Engineering a Nanobody Against Rat Eosinophil Cationic Protein

Rat eosinophil cationic protein is a member of the ribonuclease A family. The site considered here spans several β-strands and the helices and loops beside them.

Target sequence: QPPTPSQWFEIQHIYNRAYPRCNDAMRHRNRFTGHCKDINTFLHTSFASVVGVCGNRNIPCGNRTYRNCHNSRYRVSITFCNLTTPARIYTQCRYQTTRSRKFYTVGCDPRTPRDSPMYPVVPVHLDRIF

Starting nanobody: QVQLVESGGALVQPGGSLRLSCAASGFTFSDYDMRWYRQAPGKEREWVAAIFSLLDMETYEDSVKGRFTISRDDARNTVYLQMNSLKPEDTAVYYCAARESVGEDDRPPYRSKTHWGQGTQVTVSS

The predicted pose of the binder on its target:
Amino acid sequence: QPPTPSQWFEIQHIYNRAYPRCNDAMRHRNRFTGHCKDINTFLHTSFASVVGVCGNRNIPCGNRTYRNCHNSRYRVSITFCNLTTPARIYTQCRYQTTRSRKFYTVGCDPRTPRDSPMYPVVPVHLDRIF
Amino acid sequence: QVQLVESGGALVQPGGSLRLSCAASGFTFSDYDMRWYRQAPGKEREWVAAIFSLLDMETYEDSVKGRFTISRDDARNTVYLQMNSLKPEDTAVYYCAARESVGEDDRPPYRSKTHWGQGTQVTVSS
């Protein structure tokens, strides 16, 4: 079955291993789609911590598809991946890796039936890094 | 029809400066990320810099950081590469590239096409 929106958020944006190389981390993520994503941010924090951010003040999202955005209260370590060598075969694309500490904005929705009942509201969208 | 036309390439001495321009047409410029690549004779095309419309940020290959600046003028549908402190190893054909901006939440269809310019020659003589 395809991942739920929140499961997909976790696959794309949560990375709990020390210092991923973008070529490796993006190969794992790109296997799900079969194509090379142009950019991606991995947050070095827990899914539960990001769920906590969904409880922060509601703000407008930059992406108008989403209405329920929330800023993190603290900076987290992140890895930003930028596609430098596109390829038809997703295992052959190459990425620049940039590490920093940033605040982030997530869009949140109510859980779906296939999501854990522990979290009534879950992150589904990474809106910005600042 | 999408077109990217680079200009500004020249022969310069080491330590010199050049400003490259890439004029774009045939698409909504603000919906696209713009990138510069370069290709030296006998070498693979390599990425140099990118400017992302949705992220409001610029990124650079390590060897050009602090020397090159990418910028864009959405009113003129033009991306620029300001190149300072030029070195002989910067000698290459420079290409402008455009890719539709998709942000952090990639969605189907997942196909994304790169549009390339014809290139402009930069030569830094030693």

Every structure and binding outcome below is computed, and none comes from measurement. Residues are numbered sequentially along each chain, without an antibody numbering scheme. Each candidate adds mutations to the template, the best nanobody so far.

Candidate 1 combines L54→R in CDR2 with D105→S and R111→L in CDR3. D105 hydrogen-bonds to target H125, while the other two lack steady contacts. Predicted affinity is about unchanged, and the template stays. The pose shifts, the S105 backbone bonds to target K37, and L111 meets target D38, L83 and P86. These gains may merely offset lost contacts.

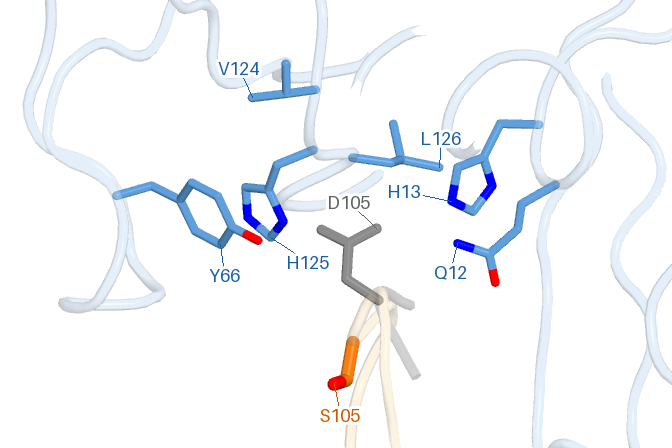
D105→S near target H13 and H125, with the old side chain gray, the new one orange and target residues blue. Throughout, dashed lines are the polar contacts of just the one model drawn; the text goes by what most predictions agree on, which may be fewer bonds.

Candidate 2 joins L54→R and D105→S with E104→Q. In CDR3, E104 hydrogen-bonds to target T41 and K37 and lies against H13, I39, N40 and L126. This candidate ranks slightly higher and becomes the template. In a shifted pose, Q104 and S105 only graze the target, while the binder's D106 backbone bonds to target W8 and Q12. The contacts offer no clear explanation.

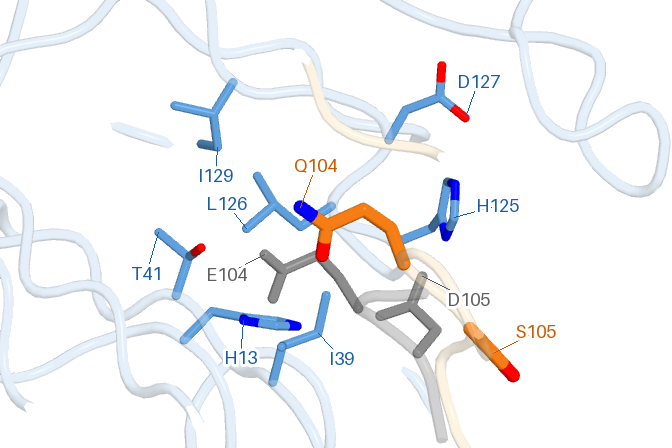
E104→Q and D105→S near target T41, H125 and L126.

Candidate 3 carries L55→V and R111→L. In CDR2, L55 rests on target I39 and F80, while R111 has no steady partner. The pair is expected to enhance affinity and is carried forward. V55 touches target F80 and I129, and L111 touches target D38 and L83. As the pose shifts, binder R35 forms a salt bridge with target D38, and the R54 backbone pairs with that of target I129. The smaller valine may let CDR2 approach this strand, though neither mutation is tested alone.

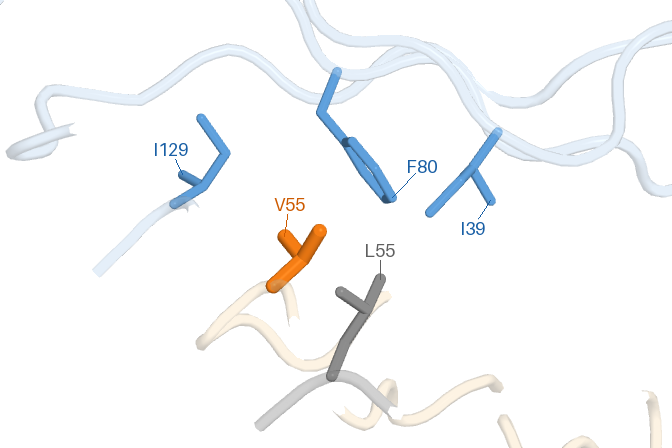
L55→V among target I39, F80 and I129.

Candidate 4 puts two prolines in CDR3, G103→P and Y110→P. G103 brushes target I39, while Y110 bonds to target W8 and D38 and leans on T33 and K37. It ranks level with the template, which stays. P103 meets target H125, and P110 meets target H35. Any benefit from a stiffer loop may be cancelled by losing the tyrosine's contacts.

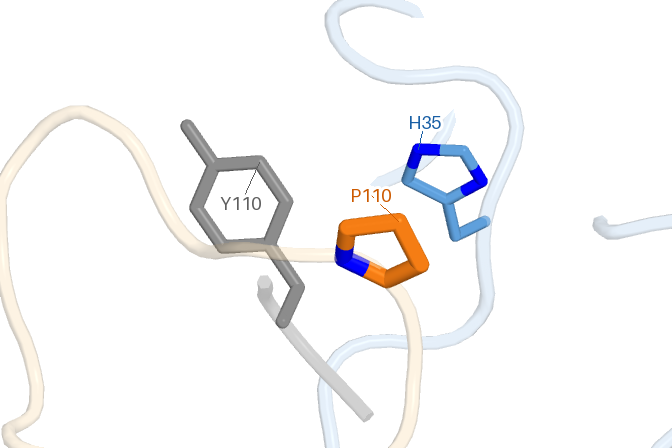
Y110→P beside target H35, with the old binder overlaid on the new pose.

Candidate 5 pairs G103→P with D31→K, at a CDR1 position without steady contacts. Again, little change in affinity is predicted, and neither is kept. P103 now touches target N63, while K31 finds no partner, which probably explains why reversing its charge matters little.

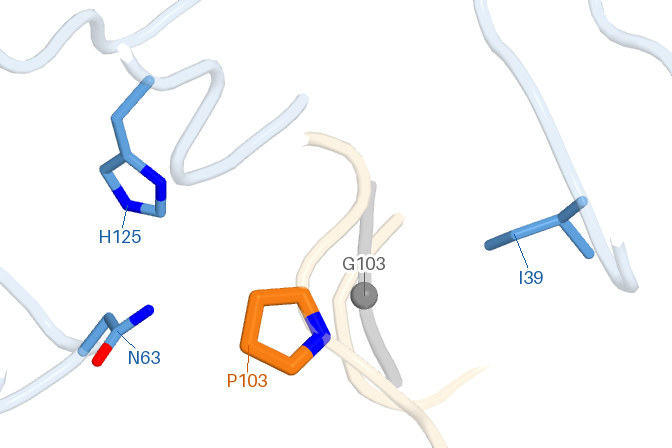
G103→P near target I39, N63 and H125.

Candidate 6 introduces Q104→Y and D106→F. In this template Q104 hydrogen-bonds to target T41 and touches N40 and L126, while the D106 backbone bonds to target W8. The candidate is predicted to bind more weakly and is dropped. Y104 lies against target H13, K37 and L126 but loses the T41 bonds, and F106 covers target P2, P3 and W8. Two bulky rings together may fit this loop poorly despite their new contacts.

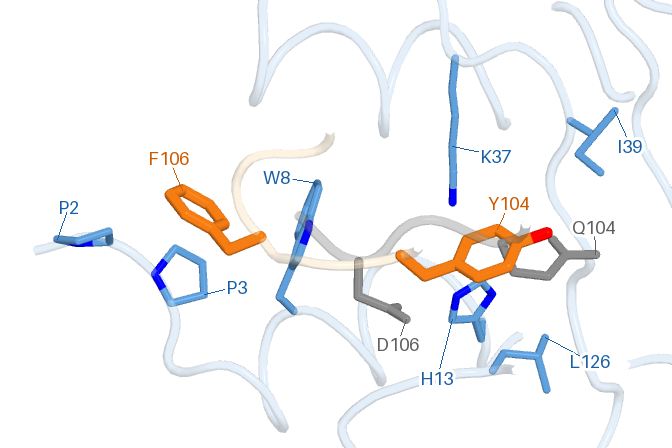
Q104→Y and D106→F near target W8, H13 and K37, with the old binder overlaid on the new pose.

Candidate 7 makes M57→I and D106→A. In CDR2, M57 sits against target F80, T98 and K102, while D106 offers only its backbone bond to target W8. The result ranks higher and becomes the template. Both new residues preserve these contacts, and neighboring S105 now engages target H13 and H125. Isoleucine may fill the same space with less flexibility, and alanine removes a charge that had no partner. Either could contribute.

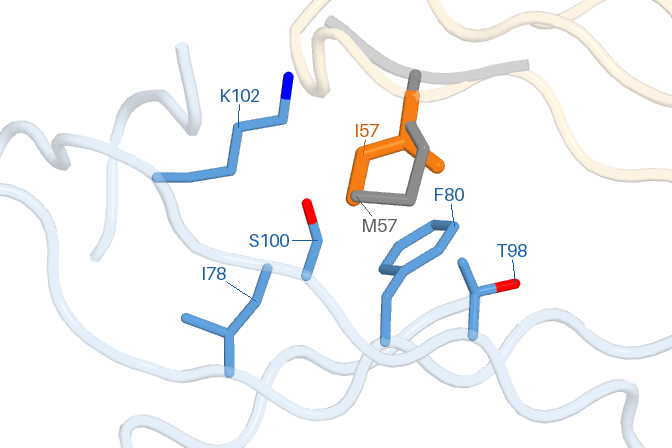
M57→I beside target F80, T98 and K102.

Candidate 8 alters CDR2 with R54→S and T59→H. R54 bonds to the target backbone at G62 and I129, while T59 touches target F80 and bonds to N82. These mutations are expected to reduce affinity and are discarded. S54 keeps the I129 bond but loses G62. H59 adds contacts with target Q96 and T98, while binder Y60 and I57 lose theirs to those residues. The cost may lie in the shorter reach at 54 or crowding at 59.

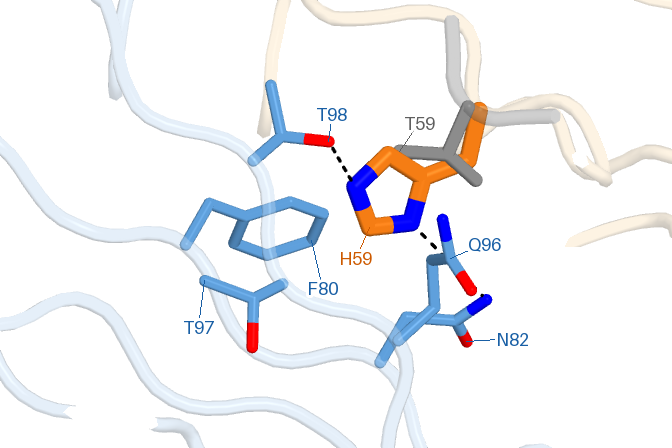
T59→H among target F80, N82, Q96 and T98.

Candidate 9 replaces three arginines through R54→H, R99→H and R107→F. R54 holds target G62 and I129. In CDR3, R99 forms a salt bridge with target D38, and R107 contacts target P3, P5 and W8. Weaker binding is predicted, so the template stands. H54 loses G62, H99 trades the salt bridge for a hydrogen bond, and F107 stays against W8 but no longer bonds to P3. Any of these polar losses could be responsible.

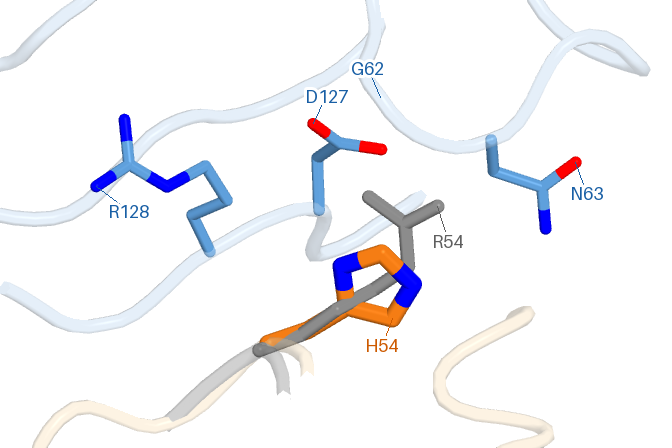
R54→H near target G62, N63 and R128.

Candidate 10 tests D33→L and V55→Y. In CDR1, D33 lies near the like charge of target D38, while V55 rests on target F80 and I129. It ranks lower and is set aside. L33 reaches target I39, and Y55 adds target I39 and R128, but binder R54 and D56 lose their backbone pairing with target I129. The large ring probably displaces CDR2, outweighing any relief of charge repulsion.

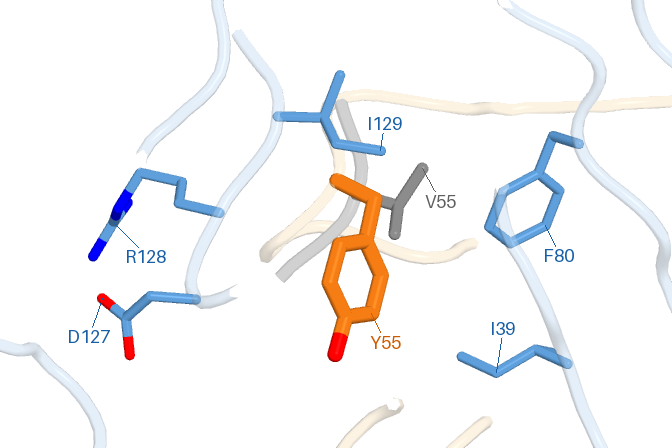
V55→Y among target I39, F80, R128 and I129.

Candidate 11 carries D33→V, beside target D38, and R54→K, at the contact with target G62 and I129. Expected affinity is similar, and the template is retained. V33 makes only glancing contact, while K54 still touches G62 and pairs with I129. Lysine appears to be a workable substitute, and removing the acid at 33 brings no evident gain.

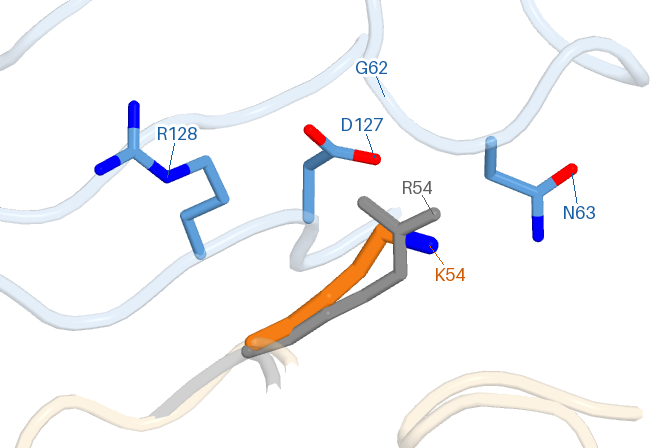
R54→K near target G62, N63 and R128.

Candidate 12 combines Q104→Y with A106→E. Q104 now bonds to target H13, K37 and T41, and A106 to target W8. It is predicted to bind about as tightly and is not adopted. Y104 keeps a bond to T41 this time, while E106 adds bonds to target Q12, H13 and L126, gains perhaps offset by contacts lost around CDR2. Tyrosine thus seems tolerable at 104, casting suspicion on F106 in candidate 6, although the templates differ.

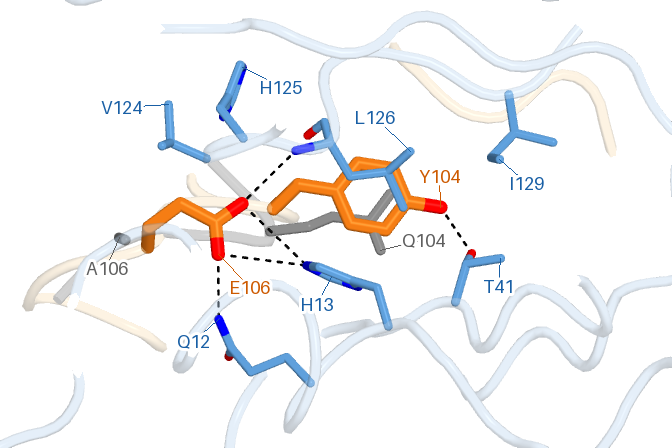
Q104→Y and A106→E near target Q12, H13, T41 and L126.

Candidate 13 makes R35→H and Q104→S. In CDR1, R35 forms a salt bridge with target D38, while the Q104 side chain reaches target T41. The pair is expected to reduce affinity and is rejected. The pose shifts, both shorter residues scarcely reach the target, and binder R99 also loses its bridge to D38. Losing both anchor points is the likely cause, but their shares cannot be separated.

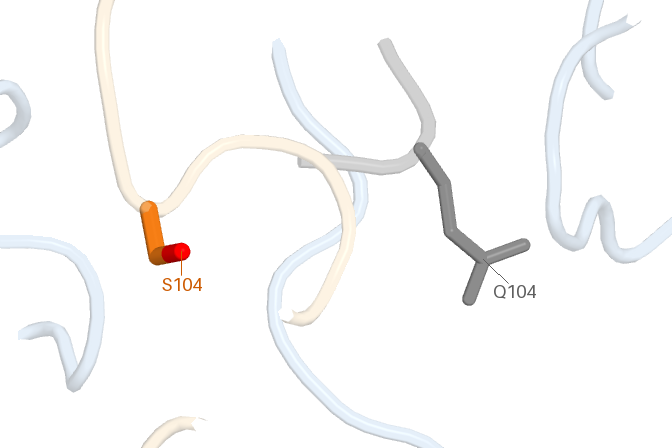
Q104→S, with the old binder overlaid on the new pose and no target residue close enough to draw.

Candidate 14 changes CDR3 with P109→G and Y110→P. P109 lies against target W8, T33 and K37, while Y110 has no steady contact in this template. The ranking hardly moves, and the template stays. G109 gives up that packing, but P110 meets target H35 and binder P108 meets target T33, which may compensate.

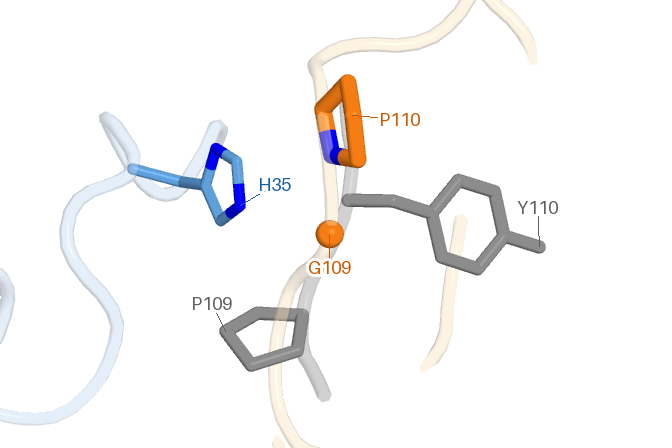
P109→G and Y110→P beside target H35, with the old binder overlaid on the new pose.

The best design overall is candidate 7, carrying L54→R, L55→V, M57→I, E104→Q, D105→S, D106→A and R111→L. It ranks far higher than the starting nanobody, and its interface is predicted with confidence.

Final nanobody: QVQLVESGGALVQPGGSLRLSCAASGFTFSDYDMRWYRQAPGKEREWVAAIFSRVDIETYEDSVKGRFTISRDDARNTVYLQMNSLKPEDTAVYYCAARESVGQSARPPYLSKTHWGQGTQVTVSS

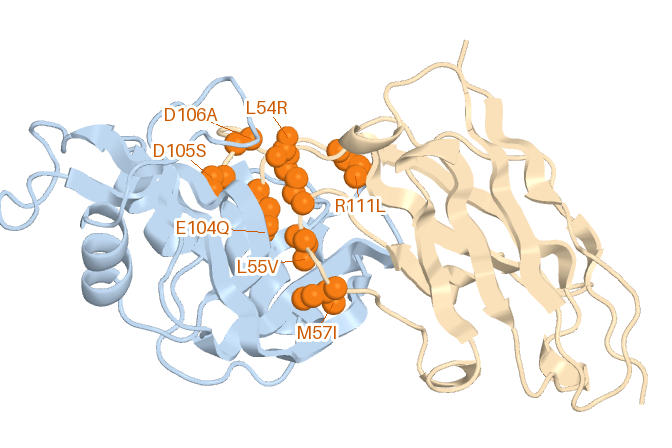
The final complex, with the target pale blue, the binder pale orange and side chains that differ from the start as orange spheres.

Against this target, the predictions favor a hydrophobic cluster of binder F52, V55 and I57 around target F80, compact enough for CDR2 to pair with the backbone of target I129. They favor a long basic residue at binder position 54, and arginines at 35 and 99 facing target D38, with L111 alongside. Framework Y37, W47 and Y60 hold target T84 and Q96. In CDR3, they favor a side chain at 104 that can hydrogen-bond to target T41, small residues at 105 and 106, and arginine at 107 against target W8.

Because mutations were tested in groups, the cautions are less certain for any single position. The predictions argue against shortening the interface arginines or residue 104, placing rings at 55 or 59, and putting aromatics at both 104 and 106.